Mutations in an antibody Fv designed against a putative sterol carrier protein

The target was a putative sterol carrier protein from Pseudogracilibacillus.

Target sequence: MDIDRMPLNEIWQEIDRKANEQPILLKDMNATYSFTITGNDEGTYGLTFSDGIATVIDGGINDADCSLTMSVDNFRKLLQGNLNSATAFMTGRLKVKGNIGLALKLENLLKKYSL

Starting Fv, numbered sequentially along each chain: VH: EVQLQESGPSLVKPSQTLSLTCSVTGDSITEGAWSWIRKFPGNKLEYMGYILFETFIGYHPSLKSRISITRDTSKNQHYLQLSSVTTEDTATYYCANDADKYWGEGTLVTVSA VL: DIVLTQSPATLSVTPGDSVSLSCRASQSIDDDLHWYQQKSHESPRLLIKYADELLSGIPSRFSGSGSGTDFTLSINSVETEDFGMYFCQQAKEITMTFGGGTKLEIK

Predicted structure:
């Protein structure tokens, strides 16, 4: 999958398709995320984990447990395992509202998915 | 508006534990990132480690066996402990808020027999 | 660890000169390179984040450039207040590291 060339909406369609391929990886995930993606290809998306199921929500989630704001380029890096959430938060490339620990949990989950 | 102040002993003997306090005013330490950096003689800087929100802590690998960063949110303070110190740990120690680029004034700690 | 090599170690200039300070990374850090200034008897101060993003309140005579492994801090027309130490720092990995510093001093 060549994320660097995919439009943001297609990336989210792929996330929606792939996230549930390995439900055992999701068993400890119980949280809501809202993503505000900025830059040349922008949008707002939600990602919900509940009962071993991941659900993508176009337009985001009000009052999510963790609200993330980042550029589309940094979003691609996050999905590729090339963005360290802690240092990105410390240097301002990742803005987090709500439970920041959930951003680290998501990063660790993404590292478990294969290419 | 955000102010950070380091405090603790200026002299520590080898093999003892170095303990420093960072007192923060103007913001809550339950939000953001709070870190410790030290500057050695000769102007070399080392990023020692940091604490985020819930107790997540990232440490420099060379310090992992000796370092502990903790917090007391009721006092709005975070703490550095460095065990088994040697003269090579002599440095000026800073606490910092990396997201907002605020640094304390620094405190010199000398490790000497 | 990612090693940052700064050069020169010392740069002696007259106020009004324009200068460039180099920082080289041992592996690609994309644009995750940040510049700090430390004047005598002061704490470090962040000048530039992400190679070229000048912080609010920092004079426009400061600028940064580069990506990957080679980075430059430029000062156009050095003023007397600019003398001191300059450090680069990478935040690409969780183990953040600093360069060895460049001392900018009056000739």
């Amino acid at each position: 999958m060549d994320i660097d060339r995919m439009p943001l909406n297609e990336i989210w369609q792929e996330i929606d398709r792939k996230a549930n391929e390995q439900p055992i990886l999701l068993k400890d995930m119980n949280a809501t995320y809202s993503f505000t993606i900025t830059g040349n290809d922008e949008g707002t998306y939600g990602l919900t984990f509940s009962d071993g199921i991941a659900t993508v929500i176009d337009g985001g989630i009000n009052d999510a447990d963790c609200s993330l704001t980042m550029s589309v380029d940094n979003f691609r890096k996050l999905l590729q395992g090339n963005l360290n959430s802690a240092t990105a938060f410390m240097t301002g490339r990742l803005k987090v509202k709500g439970n920041i620990g959930l951003a680290l949990k998501l990063e660790n989950l993404l590292k478990k998915y294969s290419l | 508006e955000v102010q950070l102040q380091e405090s603790g002993p200026s002299l520590v003997k080898p093999s003892q534990t170095l303990s420093l306090t960072c007192s923060v005013t103007g913001d809550s330490i339950t939000e953001g990132a709070w870190s410790w950096i030290r500057k050695f003689p000769g102007n070399k800087l080392e990023y020692m480690g940091y604490i985020l929100f819930e107790t997540f802590i990232g440490y420099h690998p060379s310090l992992k066996s000796r370092i502990s960063i903790t917090r007391d949110t009721s006092k709005n303070q975070h703490y550095l402990q460095l065990s088994s110190v040697t003269t090579e740990d002599t440095a000026t120690y800073y606490c910092a808020n990396d997201a907002d680029k605020y640094w304390g004034e620094g405190t010199l700690v000398t490790v000497s027999a | 660890d990612i090693v940052l090599t700064q050069s020169p170690a010392t740069l002696s200039v007259t106020p009004g000169d324009s200068v460039s300070l180099s920082c080289r990374a041992s592996q690609s850090i994309d644009d995750d390179l940040h510049w700090y200034q430390q004047k005598s008897h002061e704490s470090p101060r962040l000048l530039i984040k992400y190679a070229d993003e000048l912080l609010s309140g920092i004079p426009s005579r400061f600028s940064g450039s580069g990506s990957g492994t080679d980075f430059t801090l430029s000062i156009n027309s050095v003023e007397t207040e600019d003398f001191g130490m300059y450090f680069c720092q990478q935040a690409k990995e969780i183990t953040m590291t600093f360069g060895g510093g460049t001392k900018l001093e009056i000739k």

All structures and effects on binding described here were predicted computationally, not measured.

The first variant combined heavy-chain Y50S with light-chain D31G and Y50N, and ranked lower than the starting design, which remained the baseline. Heavy-chain Y50 had packed against target M90, light-chain D31 had formed a salt bridge with target R93, and light-chain Y50 had lain against target T91 and R93 while hydrogen-bonding to T91. The variant could not be placed reliably on the target, perhaps because smaller side chains could not sustain these interactions.

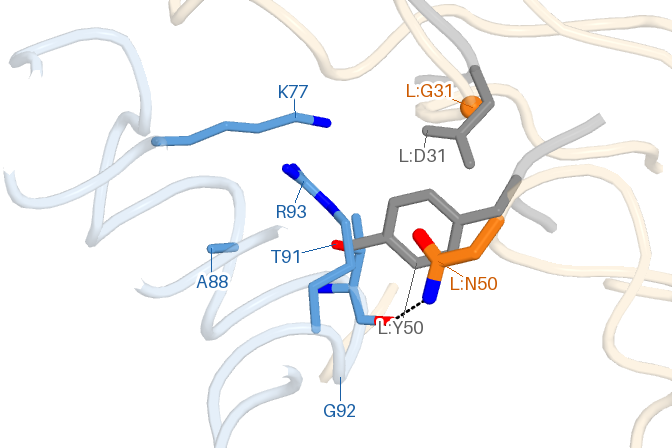
Light-chain Y50N and D31G near target K77, T91 and R93, with old side chains in gray, new ones in orange and target residues in blue. Here and below, any dashes link polar atoms that lie close in one sampled model; the text goes by what most predictions agree on, which may be fewer bonds.

With light-chain Y50R and E53Y, predicted affinity decreased sharply. The mutations removed the ring beside target T91 and a glutamate that had paired with target R93. No dependable complex emerged, but adding positive charge and removing negative charge beside an arginine was plausibly unfavorable.

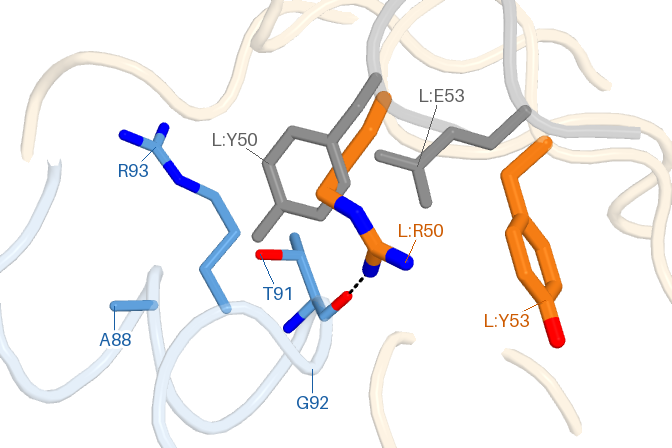
Light-chain Y50R and E53Y beside target T91 and R93.

A variant carrying heavy-chain F53T and F56Q with light-chain D30A ranked worse. Heavy-chain F53 had rested on target N99 and I100, and heavy-chain F56 on target L104, whereas light-chain D30 had no consistent partner. The new binding geometry was uncertain, although polar replacements would be expected to cover this largely hydrophobic surface poorly.

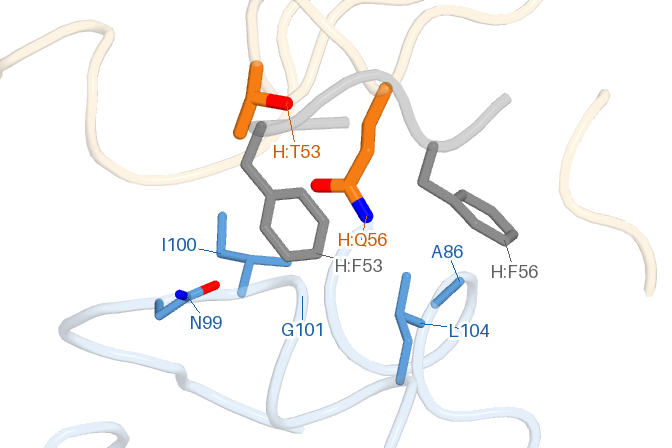
Heavy-chain F53T and F56Q with target N99, I100 and L104.

Heavy-chain E54Y alone decreased predicted affinity. The glutamate had only grazed target N99, while the tyrosine packed against target N99 and I100. The added contact did not explain the decline.

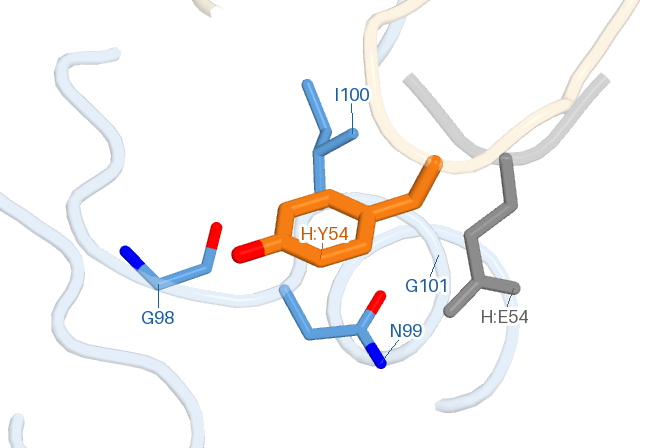
Heavy-chain E54Y near target N99 and I100.

Combining heavy-chain A33I and L52F with light-chain D30S gave a variant that ranked far lower. Heavy-chain A33 had sat against target F89 and M90, and heavy-chain L52 against target A86. Enlarging both may have crowded this target helix, but the modelled complex was too uncertain to show it.

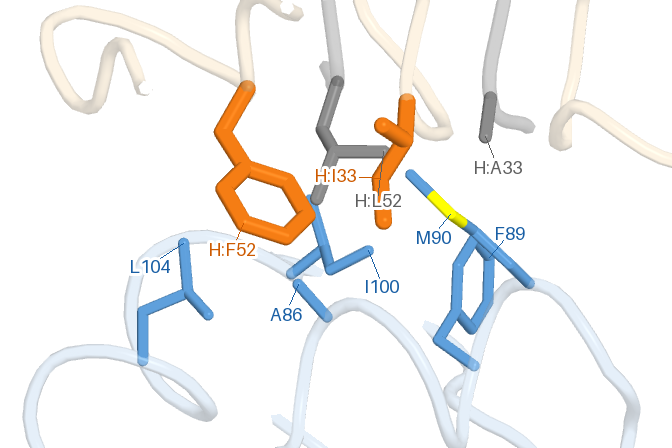
Heavy-chain L52F and A33I beside target A86, F89 and M90.

Light-chain I94N increased predicted affinity and became the baseline. The isoleucine had merely brushed target N84 and T87, whereas the asparagine hydrogen-bonded to N84. A compact amide probably suited this polar site better than a hydrocarbon side chain.

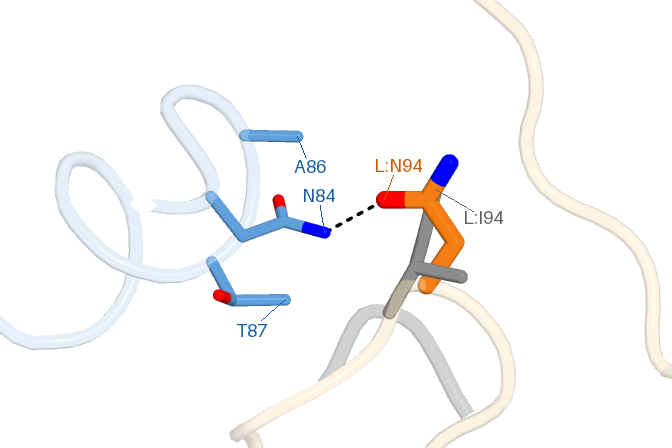
Light-chain I94N with target N84 and T87.

Heavy-chain E54D together with light-chain D30L ranked higher, and both were carried forward. Neither acidic residue at heavy-chain position 54 engaged the target consistently in this background. Light-chain L30, unlike the aspartate it replaced, packed against target N82. That contact offered a possible explanation, although neither mutation was tested alone.

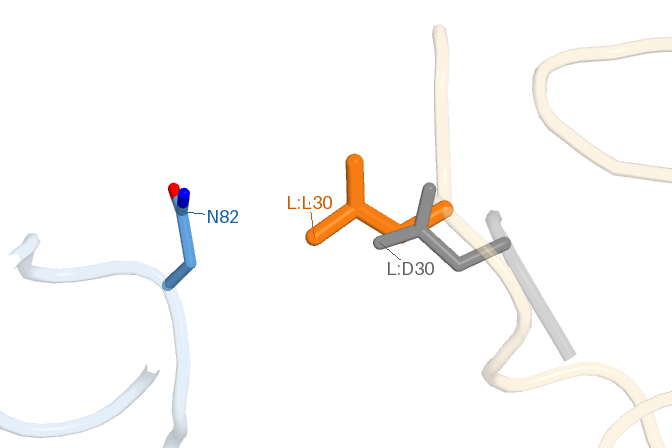
Light-chain D30L next to target N82.

Predicted affinity decreased with heavy-chain Y50N and F56Y. The asparagine kept little of the former ring's contact with target M90. The new tyrosine retained target L104 but lost A86, which heavy-chain L52 also ceased to touch. Weaker hydrophobic packing was a likely cause, and either mutation could have contributed.

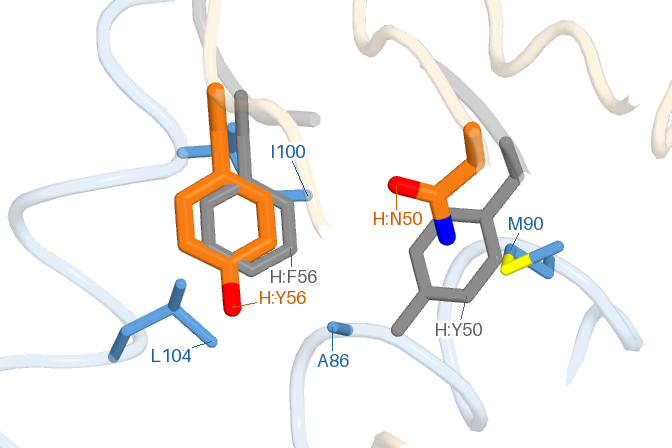
Heavy-chain F56Y and Y50N with target A86, M90 and L104.

The pairing of heavy-chain L52Y and light-chain K92L ranked far worse. Heavy-chain L52 had contacted target A86, F89 and M90; the tyrosine met F89 and I100, and heavy-chain F53 lost its contact with target F89. Light-chain L92 made a backbone hydrogen bond to target N84, which the lysine had scarcely reached. The bulkier ring may have disturbed more packing than this bond could offset.

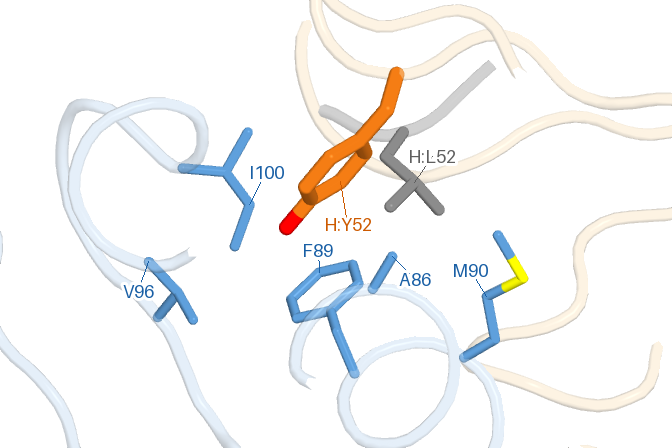
Heavy-chain L52Y among target A86, F89, M90 and I100.

Heavy-chain E31Y with light-chain A91S and K92R ranked better and became the baseline. Where the glutamate had made no lasting contact, heavy-chain Y31 lay against target F89 and hydrogen-bonded to the backbone of target V96. Light-chain S91 preserved alanine's packing and backbone hydrogen bond with target T87. Light-chain R92 touched target N82 and bonded through its own backbone to target N84. The gain could have come from either chain.

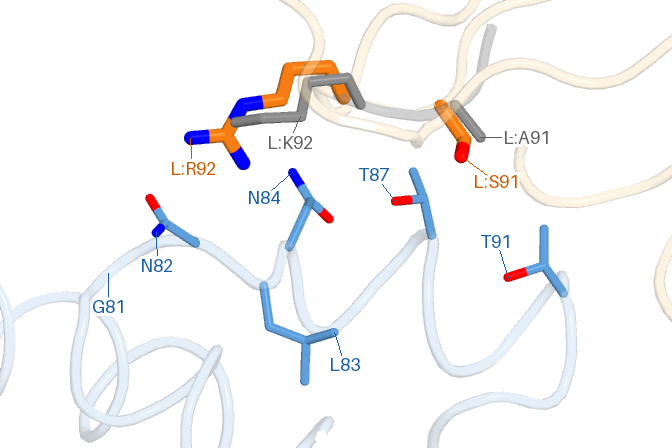
Light-chain A91S and K92R near target N82, N84 and T87.

Light-chain D31Y and N94Y brought a large decrease in predicted affinity. Light-chain D31 had formed salt bridges with target K77 and R93, and its replacement found no stable partner. Light-chain Y94 exchanged the hydrogen bond to target N84 for one to target E107, and packed against target N84 and A86. Heavy-chain Y31 also lost target F89 and V96, and heavy-chain Y47 lost target M90. The new contacts apparently could not compensate.

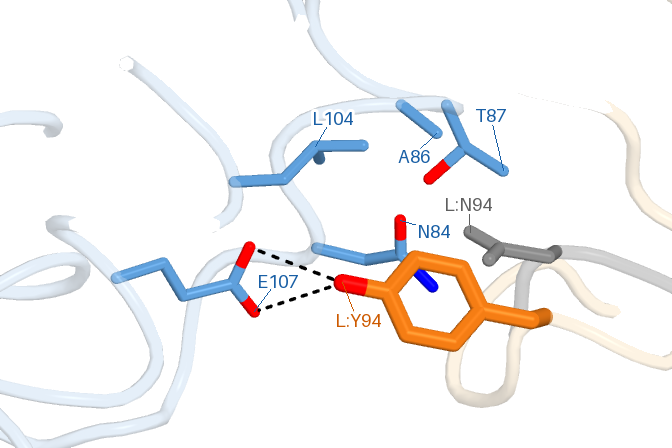
Light-chain N94Y with target N84, A86 and E107.

A variant with heavy-chain G32D and light-chain Y50L ranked much lower. The aspartate lost glycine's marginal contact with target F89, while the leucine retained target R93 but lost tyrosine's packing and hydrogen bond with target T91. Light-chain D32 gained a salt bridge to target R93, yet heavy-chain Y31 and A33 both left target F89, and the bond to target V96 disappeared. Losing either the tyrosine or glycine's backbone flexibility could have mattered.

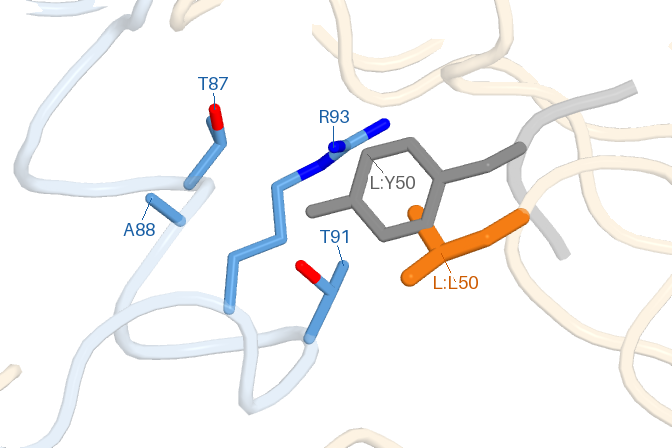
Light-chain Y50L beside target T91 and R93.

Predicted affinity decreased steeply with light-chain D32R, Y50E and N94W, and no reliable binding arrangement was obtained. Light-chain D32 had lightly touched target N82 and R93, so an arginine there may have been repelled. The other mutations removed side chains that had hydrogen-bonded to target T91 and N84.

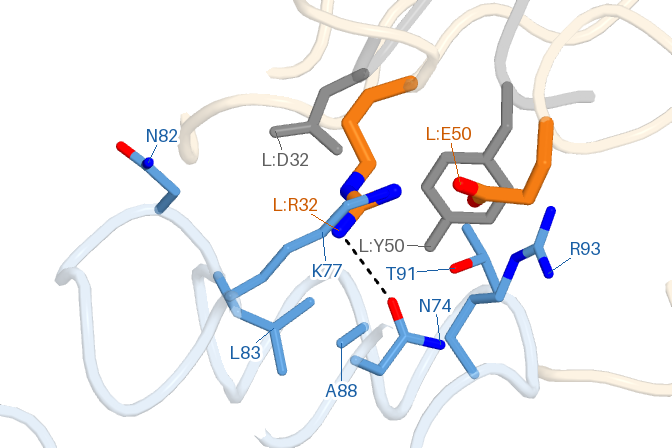
Light-chain Y50E and D32R near target K77, N82, T91 and R93.

Heavy-chain F53Y and D98G increased predicted affinity and entered the baseline. The phenylalanine had contacted target F89, V96 and G98; the tyrosine packed against target F89 and I100 and hydrogen-bonded to the backbone of target G98. Heavy-chain position 98 stayed at the fringe of target M90. Packing was lost between heavy-chain Y47 and target M90, and between light-chain R92 and target N82. The added hydrogen bond may have helped, but its effect was not separated from that of the glycine.

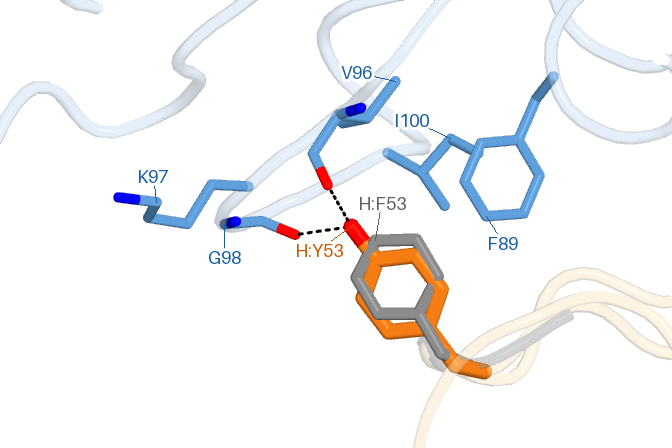
Heavy-chain F53Y with target F89, G98 and I100.

On its own, heavy-chain L52F ranked far worse. The ring kept leucine's contacts with target F89 and I100 and added A86 and M90, while light-chain R92 gained a hydrogen bond to the backbone of target N82. However, heavy-chain Y31 and Y53 both lost target F89, and the former lost its bond to target V96. The larger residue seemed to gain contact at its neighbors' expense.

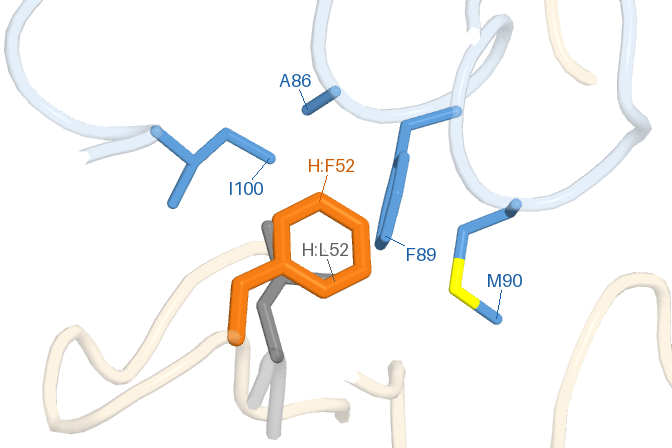
Heavy-chain L52F among target A86, F89, M90 and I100.

When heavy-chain L52F was combined with heavy-chain W34Y and A99S, predicted affinity decreased greatly. Heavy-chain position 34 still had no regular target contact, and heavy-chain S99 kept the backbone-to-backbone hydrogen bond with target M90. The phenylalanine added target A86, but heavy-chain Y31 again lost target F89 and V96, suggesting the same crowding.

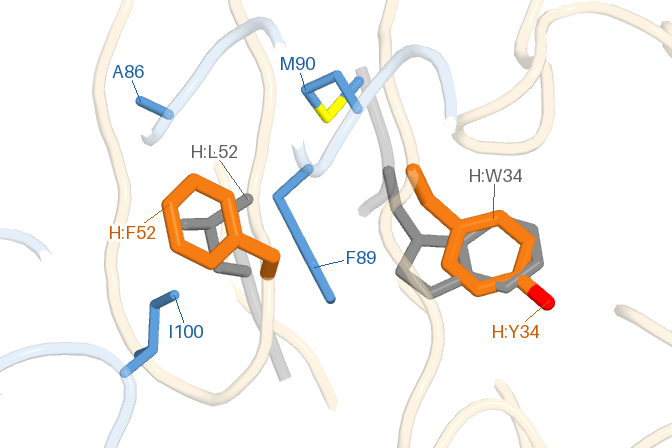
Heavy-chain L52F and W34Y with target A86, F89, M90 and I100.

The best design overall carried heavy-chain E31Y, F53Y, E54D and D98G, and light-chain D30L, A91S, K92R and I94N. It ranked far higher than the starting design, and its interface was predicted with confidence.

Final Fv: VH: EVQLQESGPSLVKPSQTLSLTCSVTGDSITYGAWSWIRKFPGNKLEYMGYILYDTFIGYHPSLKSRISITRDTSKNQHYLQLSSVTTEDTATYYCANGADKYWGEGTLVTVSA VL: DIVLTQSPATLSVTPGDSVSLSCRASQSILDDLHWYQQKSHESPRLLIKYADELLSGIPSRFSGSGSGTDFTLSINSVETEDFGMYFCQQSRENTMTFGGGTKLEIK

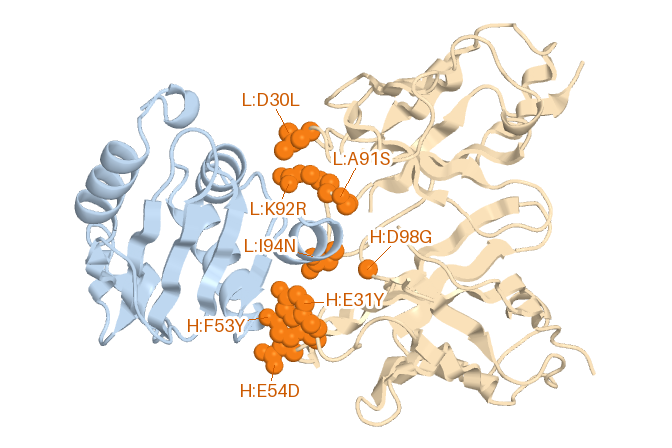
The final complex, with the target in pale blue, the binder in pale orange and side chains that differ from the start as orange spheres.

The predictions favored a heavy chain that covered the target's hydrophobic surface without crowding it. Heavy-chain Y31 and Y53 supplied rings against target F89 and hydrogen bonds to the target backbone at V96 and G98. Target M90 was met by small heavy-chain A33, aromatic heavy-chain Y50, the backbone of heavy-chain A99 and nonpolar light-chain M96, while heavy-chain F56 covered target A86 and L104. At heavy-chain position 52, leucine was preferred to either aromatic residue tried.

On the light chain, the favored design had acidic D31 and E53 facing target R93, with the former also reaching target K77. It kept light-chain Y50 against target T91, placed light-chain L30 against target N82, and offered the small amide of light-chain N94 to target N84. The backbone at light-chain positions 91 and 92 bonded to target T87 and N84. The clearest mutations to avoid were heavy-chain L52F and E54Y, each of which added contacts yet ranked lower. Replacing Y50 on either chain, removing acidic residues around target R93, or putting a large ring at light-chain position 94 was also disfavored, although these were tested only alongside other mutations.